Refining a minibinder against endoribonuclease L-PSP

An exposed beta-strand edge poses two chemical problems at once: its backbone needs hydrogen-bond partners, and the oily side chains around it need shelter from water. The target here, endoribonuclease L-PSP from Pseudomonadota, offered such an edge to an 88-residue minibinder. All structures and binding effects described here were computed, not measured in a laboratory.

Target sequence: MRGQVGTDFEGNLVGLGDPQAQTEQAMKNVKQLLEEAGSDLSHIVKTTTYIIDPRYREPVYQEVGKWLKGVFPISTGLVISGLAQPQWLMEIDVIAVIPDGYVK

Starting binder: SIILVAAGGNNESLINAFYELAGGEEELGELAMLAIAGMVNRLSPEDRERIVSSGEFDRLMEEARRIRTEEEFRRVMQEIMELIERVQ

The predicted pose of the binder on its target:
């Protein structure tokens, strides 16, 4: 599955030039995809957050933290030189558990 | 990307799910850390906060990171299960 960036499900970027707004949309995407799979945000066990500028760390991590309040995943953050589109300022990958059964 | 790991409704099935993902013993440390996170996330918010604020979560994560053998994996998994039982 691909990492989540600040595009809505029609592929439109939400928050041009705005790392907090892009992160909010990315977390909405994570939440929806997990719920569609029978999971939810509380079952996230690992996050990997990529930002393209260290100045984005605070707004990005603060926004992720709002969504994951009370959840304690293993967390890794990286500053990289860029993402696949120049307007994407952040990306988040997650590992989550589906709690209602063993599936391969 | 979003990676999904299916597990049953109990801690042992969750441990087995992550254990089965290991390609070799060098992966057991990270898989144990993920299993610990998954088991703690199943607790009530109060019990989660208790384990985290006590420092036990961080201690067990450090132990898990050092796992090199299947026996060490089982020992750490037993430790977190006992801790969860005490908190509940």

The binder's N-terminal strand paired with the target strand running from Val94 to Ile98, while its helices covered target Val45, Lys46, Phe72, Ile74 and Val97. Each round introduced mutations into the reference, meaning the best design so far, and was judged against it. Mutations always refer to the binder.

Round 1 made p.Ala6Pro at the end of the binder strand, where alanine had touched target Gly101 and Tyr102. Predicted affinity improved, and the variant became the reference. Proline kept only the Gly101 contact, and binder Leu4 lost target Ala96, so the contacts did not explain the gain. The ring may have helped by restricting the backbone to a shape suited to pairing.

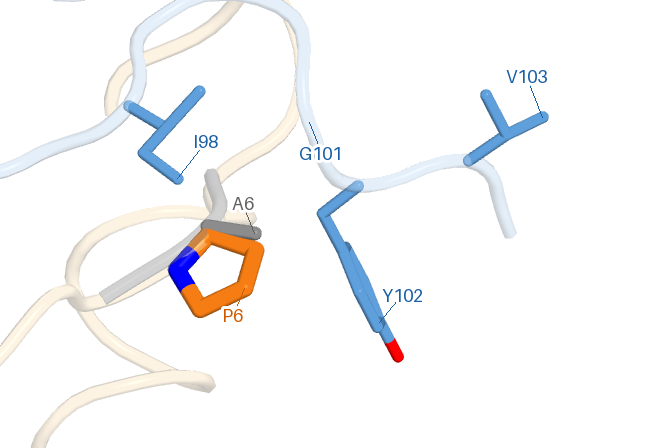
Close-up of p.Ala6Pro near target Ile98, Gly101 and Tyr102, with the old side chain gray, the new one orange and target residues blue. These views use one predicted model apiece and draw its polar contacts as dashes; a bond that most other predictions lack is treated as absent in the text.

Round 2 tried p.Ser1Glu/p.Gly9Phe/p.Leu34Val. Binder Ser1 had hydrogen-bonded through its backbone to target Asp93 and Val94, loop residue Gly9 had grazed target Pro99, and Leu34, in the second helix, had rested on target Val45, Lys46 and Ile74. The variant was modelled as a severely compromised binder, with no reliable bound arrangement. Repulsion between glutamate and target Asp93, lost loop flexibility or valine's shorter reach could each have contributed.

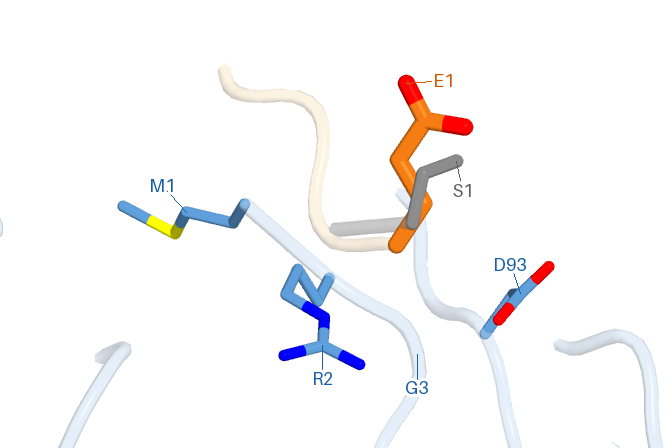
The p.Ser1Glu site with target Met1, Arg2 and Asp93.

Round 3 combined p.Val5Ile/p.Phe18Val/p.Leu34Met. Binder Val5 had paired with the backbone of target Ala96 and Ile98, Phe18 in the first helix had covered target Val97, and Leu34 had occupied the patch around target Val45. When these mutations went in, the prediction was looser binding. Ile5 and Met34 both reached target Ile95, and Ile5 also met Val97, but Val18 fell out of contact. Losing the aromatic ring plausibly outweighed the additions.

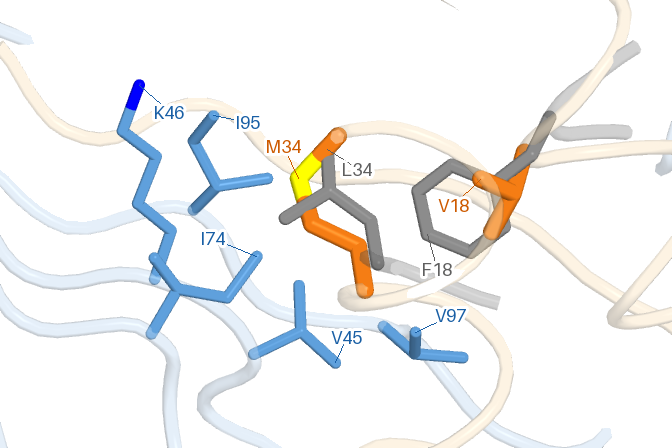
Mutations p.Leu34Met/p.Phe18Val among target Val45, Lys46, Ile74, Ile95 and Val97.

Round 4 introduced p.Ala7Val/p.Ala37Gln/p.Asn41Ser. In the binder, Ala7 had bonded to the backbone of target Ile98 and Gly101, Ala37 had touched target Val45, and Asn41 had bonded to the backbone of target Ser42 and Ile44. The set appeared highly detrimental to predicted binding, and the binder could not be placed with confidence. Glutamine may have crowded a snug site, or serine fallen short of asparagine's partners.

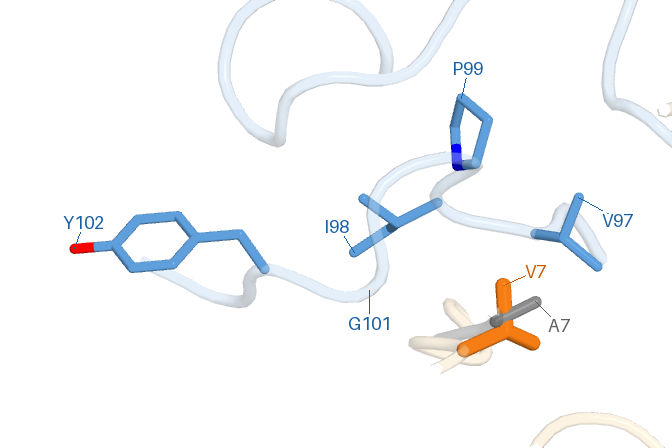
The p.Ala7Val site beside target Val97, Ile98, Pro99 and Gly101.

Round 5 logged p.Ile3Val/p.Leu4Phe/p.Glu49Val. On the binder strand, Ile3 had lain against target Ile95 and Leu4 against target Met1 and Ile98, while Glu49 in the third helix had brushed target Phe72. Computed affinity worsened sharply. Val3 kept its partners, Phe4 reached target Leu34 and Ala37, and Val49 settled on Phe72, but binder Pro6 and Ala7 lost target Gly101. The bulky ring may have shifted the strand.

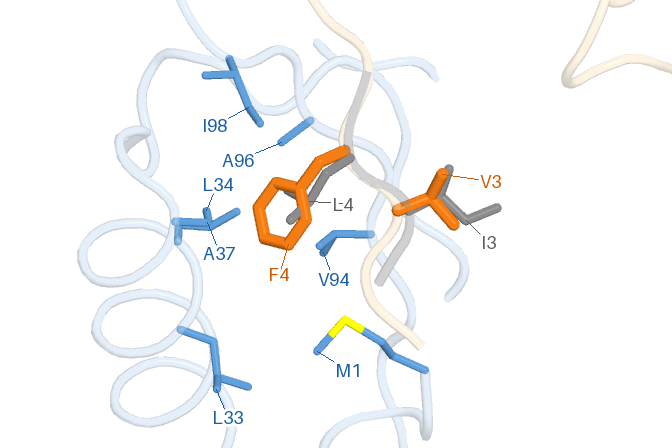
Mutations p.Leu4Phe/p.Ile3Val with target Leu34, Ala37, Val94 and Ile98.

Round 6 made p.Ile2Asn/p.Glu30Gln/p.Leu34Val. Binder Ile2 had nestled among target Met1, Gln4, Leu33 and Val94, and binder Glu30 had formed a salt bridge with target Lys46, which binder Leu34 also touched. The variant behaved in the calculation as a much poorer binder, and no trustworthy complex emerged. Putting an amide among oily groups, removing a charge pair and shortening a packing residue were all plausible costs.

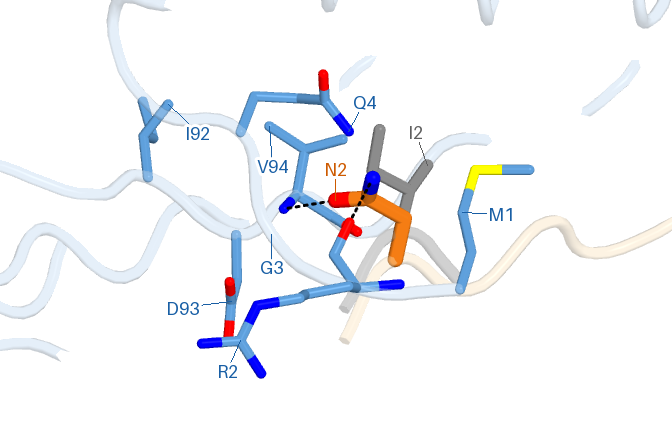
The p.Ile2Asn site with target Met1, Gln4 and Val94.

Round 7 tested p.Ile2Val/p.Val5Phe/p.Asn41Val, changing the binder's contact with target Leu33, a strand residue paired with target Ala96 and Ile98, and the amide bonded to target Ser42 and Ile44. With these introduced, modelled binding was far looser, and the binder's position was uncertain. Valine cannot make side-chain hydrogen bonds, and phenylalanine may have been too large, but the effects could not be separated.

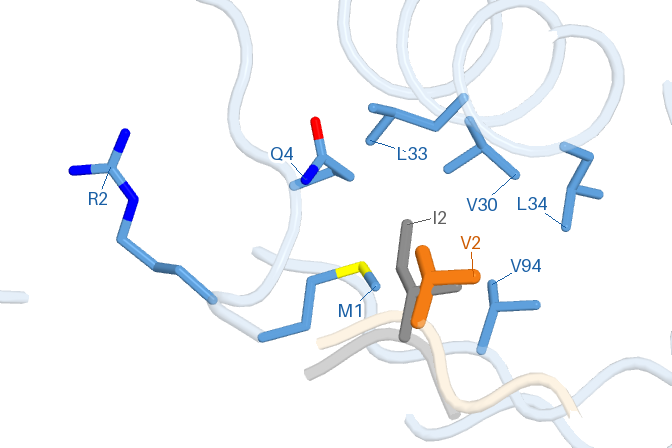
The p.Ile2Val site among target Gln4, Val30, Leu33 and Val94.

Round 8 brought p.Ile3Arg/p.Val5Ile/p.Pro45Leu. Binder Ile3 and Val5 had paired with target Val94, Ala96 and Ile98, whereas Pro45, in the third helix, had made no lasting contact. The combination appeared beneficial to predicted binding, and all three mutations joined the reference. The pairing survived, Arg3 leaned on target Ile95 as isoleucine had, presumably through its hydrocarbon stem, and Leu45 reached target Gly70. That added contact may have helped, although no single mutation could be credited.

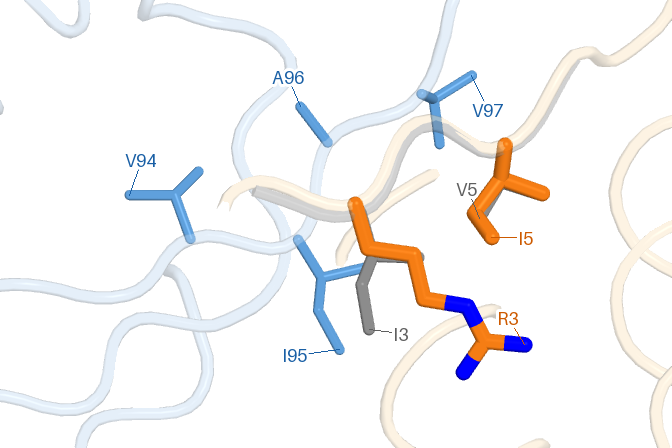
Mutations p.Val5Ile/p.Ile3Arg along target Val94 to Val97.

Round 9 logged p.Ile2Leu/p.Leu45Ala/p.Phe57Ile. In the new reference, binder Ile2 touched target Gln4, Val30 and Leu33, Leu45 touched target Gly70, and Phe57 in the fourth helix met target Phe72. Predicted affinity fell steeply. Leu2 shifted to target Leu33, Leu34 and Val94, while Ala45 and Ile57 both lost touch. The smaller side chains probably left the target loop less well covered.

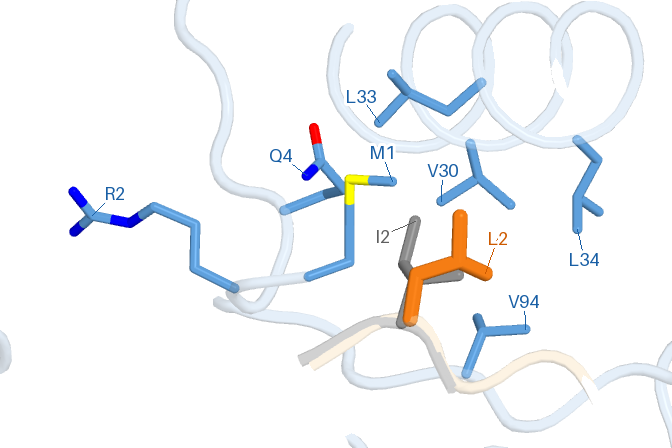
The p.Ile2Leu site with target Val30, Leu33, Leu34 and Val94.

Round 10 tried p.Ile2Met/p.Arg3Lys/p.Glu30Lys, at binder residues that had respectively engaged target Leu33 and its neighbours, Ile95, and Lys46. The variant was computed to be a badly compromised binder, without a dependable docking geometry. Charge reversal was a natural suspect, since it would set a lysine opposite target Lys46, although the strand mutations may also have mattered.

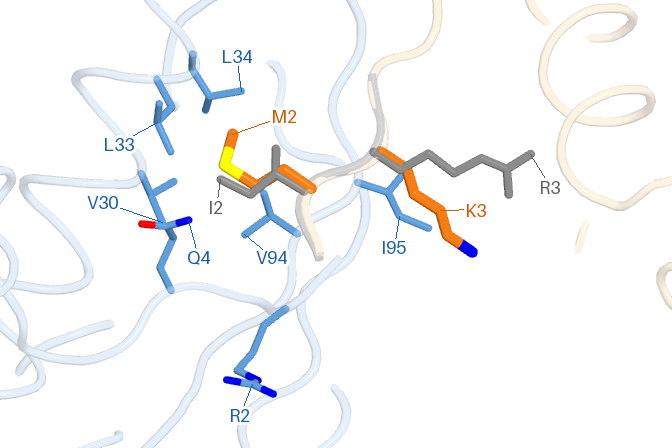
Mutations p.Ile2Met/p.Arg3Lys near target Gln4, Val30, Leu33 and Ile95.

Round 11 made p.Leu4Gln alone, replacing a strand leucine that had rested on target Ile98. Introducing it gave much looser binding in the model. Glutamine still touched Ile98, but binder Ile2 changed some partners and binder Asn41 lost its bond to target Ser42. A polar amide against a hydrocarbon surface likely gave up water without compensation, so keeping a contact did not mean keeping its value.

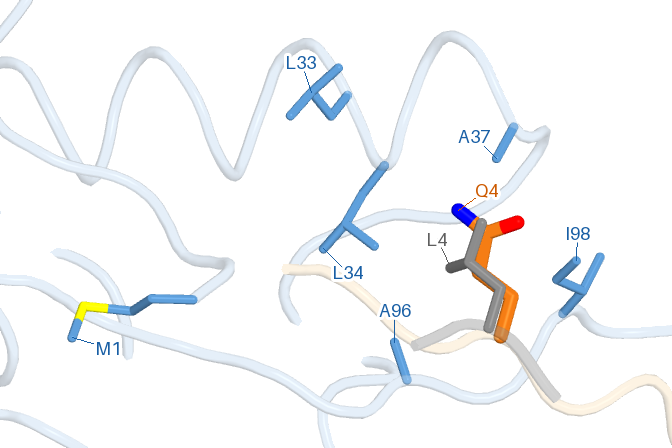
The p.Leu4Gln site with target Leu34, Ala37, Ala96 and Ile98.

Round 12 combined p.Leu4Val/p.Phe18Ile/p.Ala37Met, where the old side chains had met target Ile98, Val97 and Val45, respectively. These mutations appeared strongly detrimental to computed binding, and no convincing bound structure resulted. All three stayed hydrophobic, which suggested a problem of shape: two side chains shrank and branched near the backbone, while the third grew considerably.

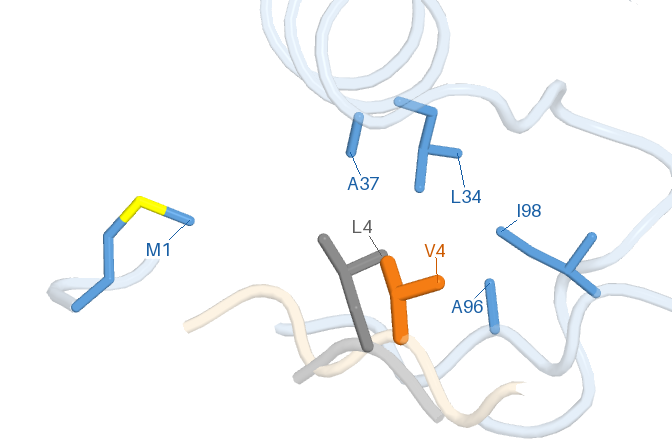
The p.Leu4Val site beside target Ala37, Ala96 and Ile98.

Round 13 logged p.Ala7Thr in the loop after the binder strand, where alanine's backbone had bonded to target Ile98 and Asp100. Expected affinity worsened greatly. Threonine touched target Val97, added a hydrogen bond to the Ile98 backbone and exchanged Asp100 for Gly101, while binder Phe18 gained target Val45. These seemingly useful contacts did not explain the loss.

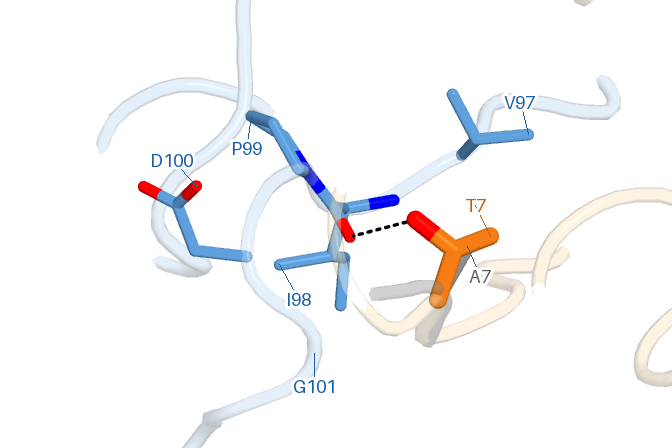
The p.Ala7Thr site along target Val97 to Gly101.

Round 14 tested p.Phe18Ile/p.Val52Thr/p.Phe57Tyr. Binder Phe18 had covered target Val97, and binder Val52 and Phe57 had both pressed against target Phe72. The variant behaved as a weaker binder in the prediction. Thr52 stayed on Phe72, but neither Ile18 nor Tyr57 held a stable contact. The likely costs were lost aromatic packing and added hydroxyl groups near a nonpolar ring.

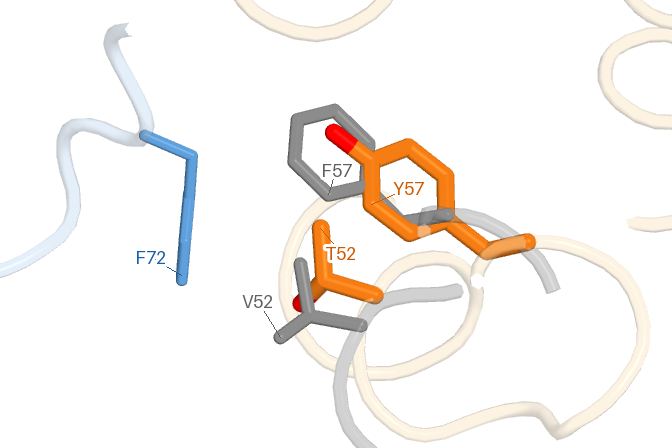
Mutations p.Val52Thr/p.Phe57Tyr around target Phe72.

Round 15 made p.Ile2Met/p.Leu4Phe/p.Glu30Leu. Binder Ile2 had touched target Gln4, Val30 and Leu33, Leu4 had touched target Ile98, and Glu30 had paired with target Lys46. Once these were introduced, predicted binding was far looser. Met2 added target Leu34 and Val94, and Phe4 added target Leu34 and Ala37, but Leu30 made no persistent contact. Broader hydrophobic contact apparently could not replace the salt bridge, and may itself have meant crowding.

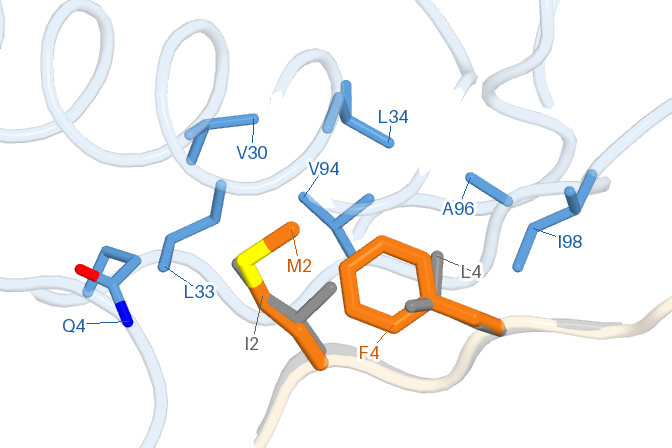
Mutations p.Ile2Met/p.Leu4Phe with target Val30, Leu33, Leu34, Val94 and Ile98.

Round 16 isolated p.Leu4Phe, again replacing the leucine that lay on target Ile98. It appeared detrimental to modelled binding, though less so than the combinations containing it. The ring kept Ile98 and once more reached Leu34 and Ala37 on the target helix. Leucine probably fitted this space better than a larger, rigid ring did.

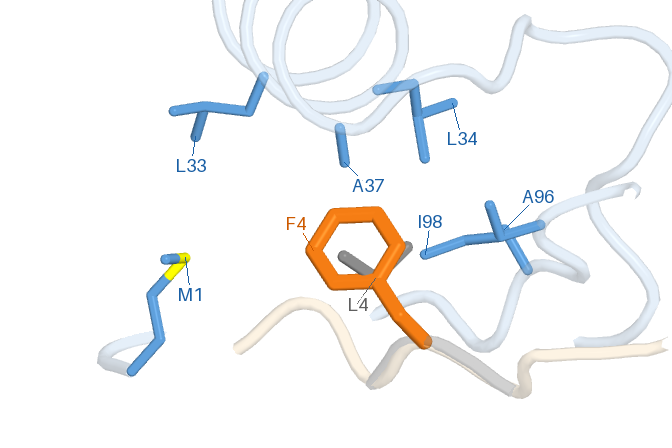
The p.Leu4Phe site among target Leu34, Ala37 and Ile98.

Round 17 logged p.Leu4Asn/p.Leu34Glu/p.Ala37Glu. Binder Leu4 had covered target Ile98, while binder Leu34 and Ala37 had together covered target Val45, Lys46 and Ile74. Computed affinity dropped heavily, and the binding mode was left unresolved. Even with a target lysine nearby, burying carboxylates on this mostly oily patch was probably costly, as was a polar residue on the strand.

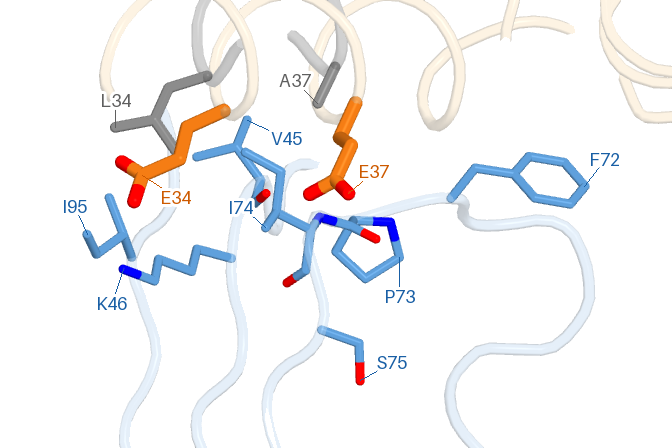
Mutations p.Leu34Glu/p.Ala37Glu laid onto the reference's pose, with target Val45, Lys46, Ile74 and Ile95.

Round 18 combined p.Ala7Thr/p.Leu34Met/p.Arg42Ala. Binder Ala7 had bonded to target Ile98 and Asp100, Leu34 had sat on target Val45, Lys46 and Ile74, and Arg42 in the second helix had lacked a regular target partner. The variant was predicted to be an improved binder and became the reference. Thr7 touched target Val97 and bonded to the backbone of Ile98, Pro99, Gly101 and Tyr102. Met34 extended to target Ile95, and binder Asn41 traded target Ser42 for Val71 and Phe72. Because p.Ala7Thr had fared very poorly alone and p.Leu34Met had been in a losing set, the gain may have depended on the combination, or on an indirect effect of p.Arg42Ala.

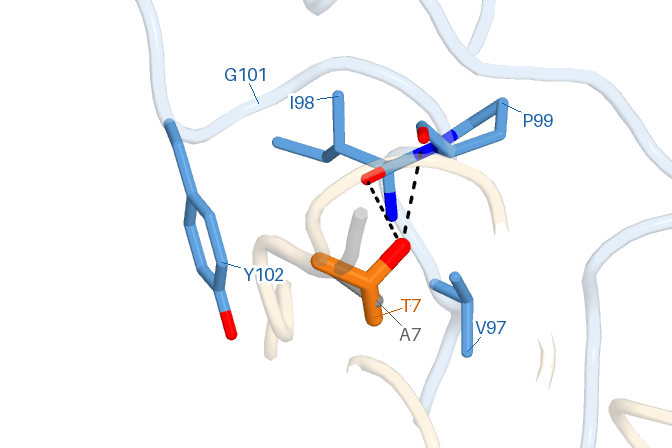
The p.Ala7Thr site with target Val97, Ile98, Pro99, Gly101 and Tyr102.

Round 19 tried p.Val52Tyr in the third helix, where valine had leaned on target Phe72. With tyrosine introduced, binding was expected to be much looser. Tyr52 still touched Phe72, but binder Phe57 lost that ring and binder Met61 lost target Ile74. The larger side chain seemingly pushed the fourth helix away.

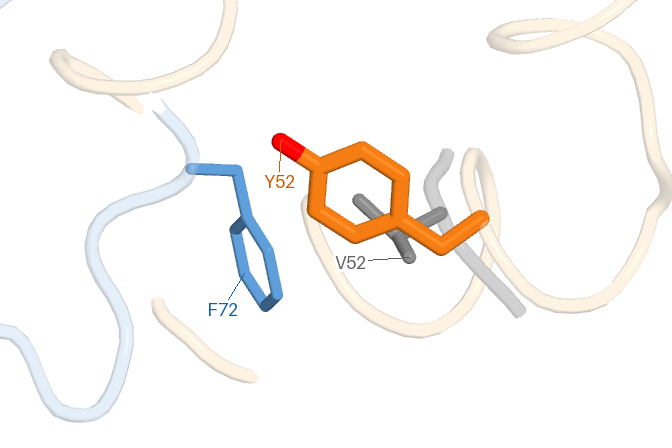
The p.Val52Tyr site beside target Phe72.

The best design was the reference from round 18, carrying p.Ile3Arg/p.Val5Ile/p.Ala6Pro/p.Ala7Thr/p.Leu34Met/p.Arg42Ala/p.Pro45Leu. It was predicted to bind far better than the starting design, with a confidently modelled interface.

Final binder: SIRLIPTGGNNESLINAFYELAGGEEELGELAMMAIAGMVNALSLEDRERIVSSGEFDRLMEEARRIRTEEEFRRVMQEIMELIERVQ

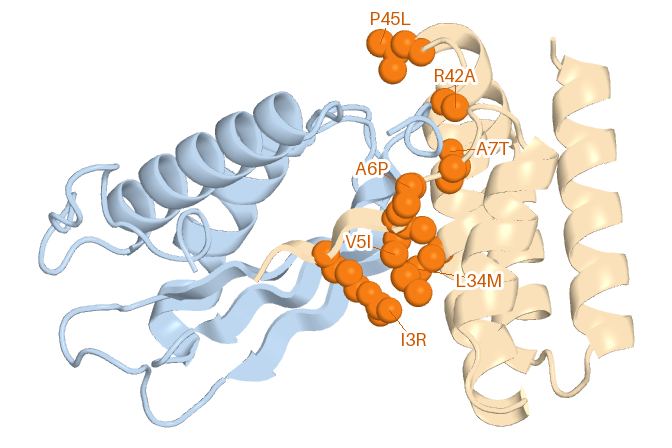
The whole final complex, with the target pale blue, the binder pale orange and side chains that differ from the start as orange spheres.

Overall, the predictions favored a binder strand whose backbone, at positions 1, 3, 5 and 7, paired with target Val94 to Ile98 and the loop beyond. They favored isoleucine at position 2 against the target helix, leucine at 4 against target Ile98, and proline at 6, the only gain traced to a single mutation. Binder Arg3, Ile5 and Leu45 were favored as one group, and Thr7, Met34 and Ala42 as another.

On the binder helices, the preferred designs kept aromatic Phe18 over target Val97, acidic Glu30 opposite target Lys46, a long hydrophobic residue at 34 and a small one at 37 over target Val45, and the Asn41 amide against target backbone. Compact Val52 and aromatic Phe57 shared target Phe72. Apart from Val52, these preferences were inferred from combined mutations. The predictions argued against polar groups on the oily patches, removing the salt bridge, shrinking the phenylalanines, and adding bulk at binder positions 4 or 52, even where a larger side chain touched more of the target.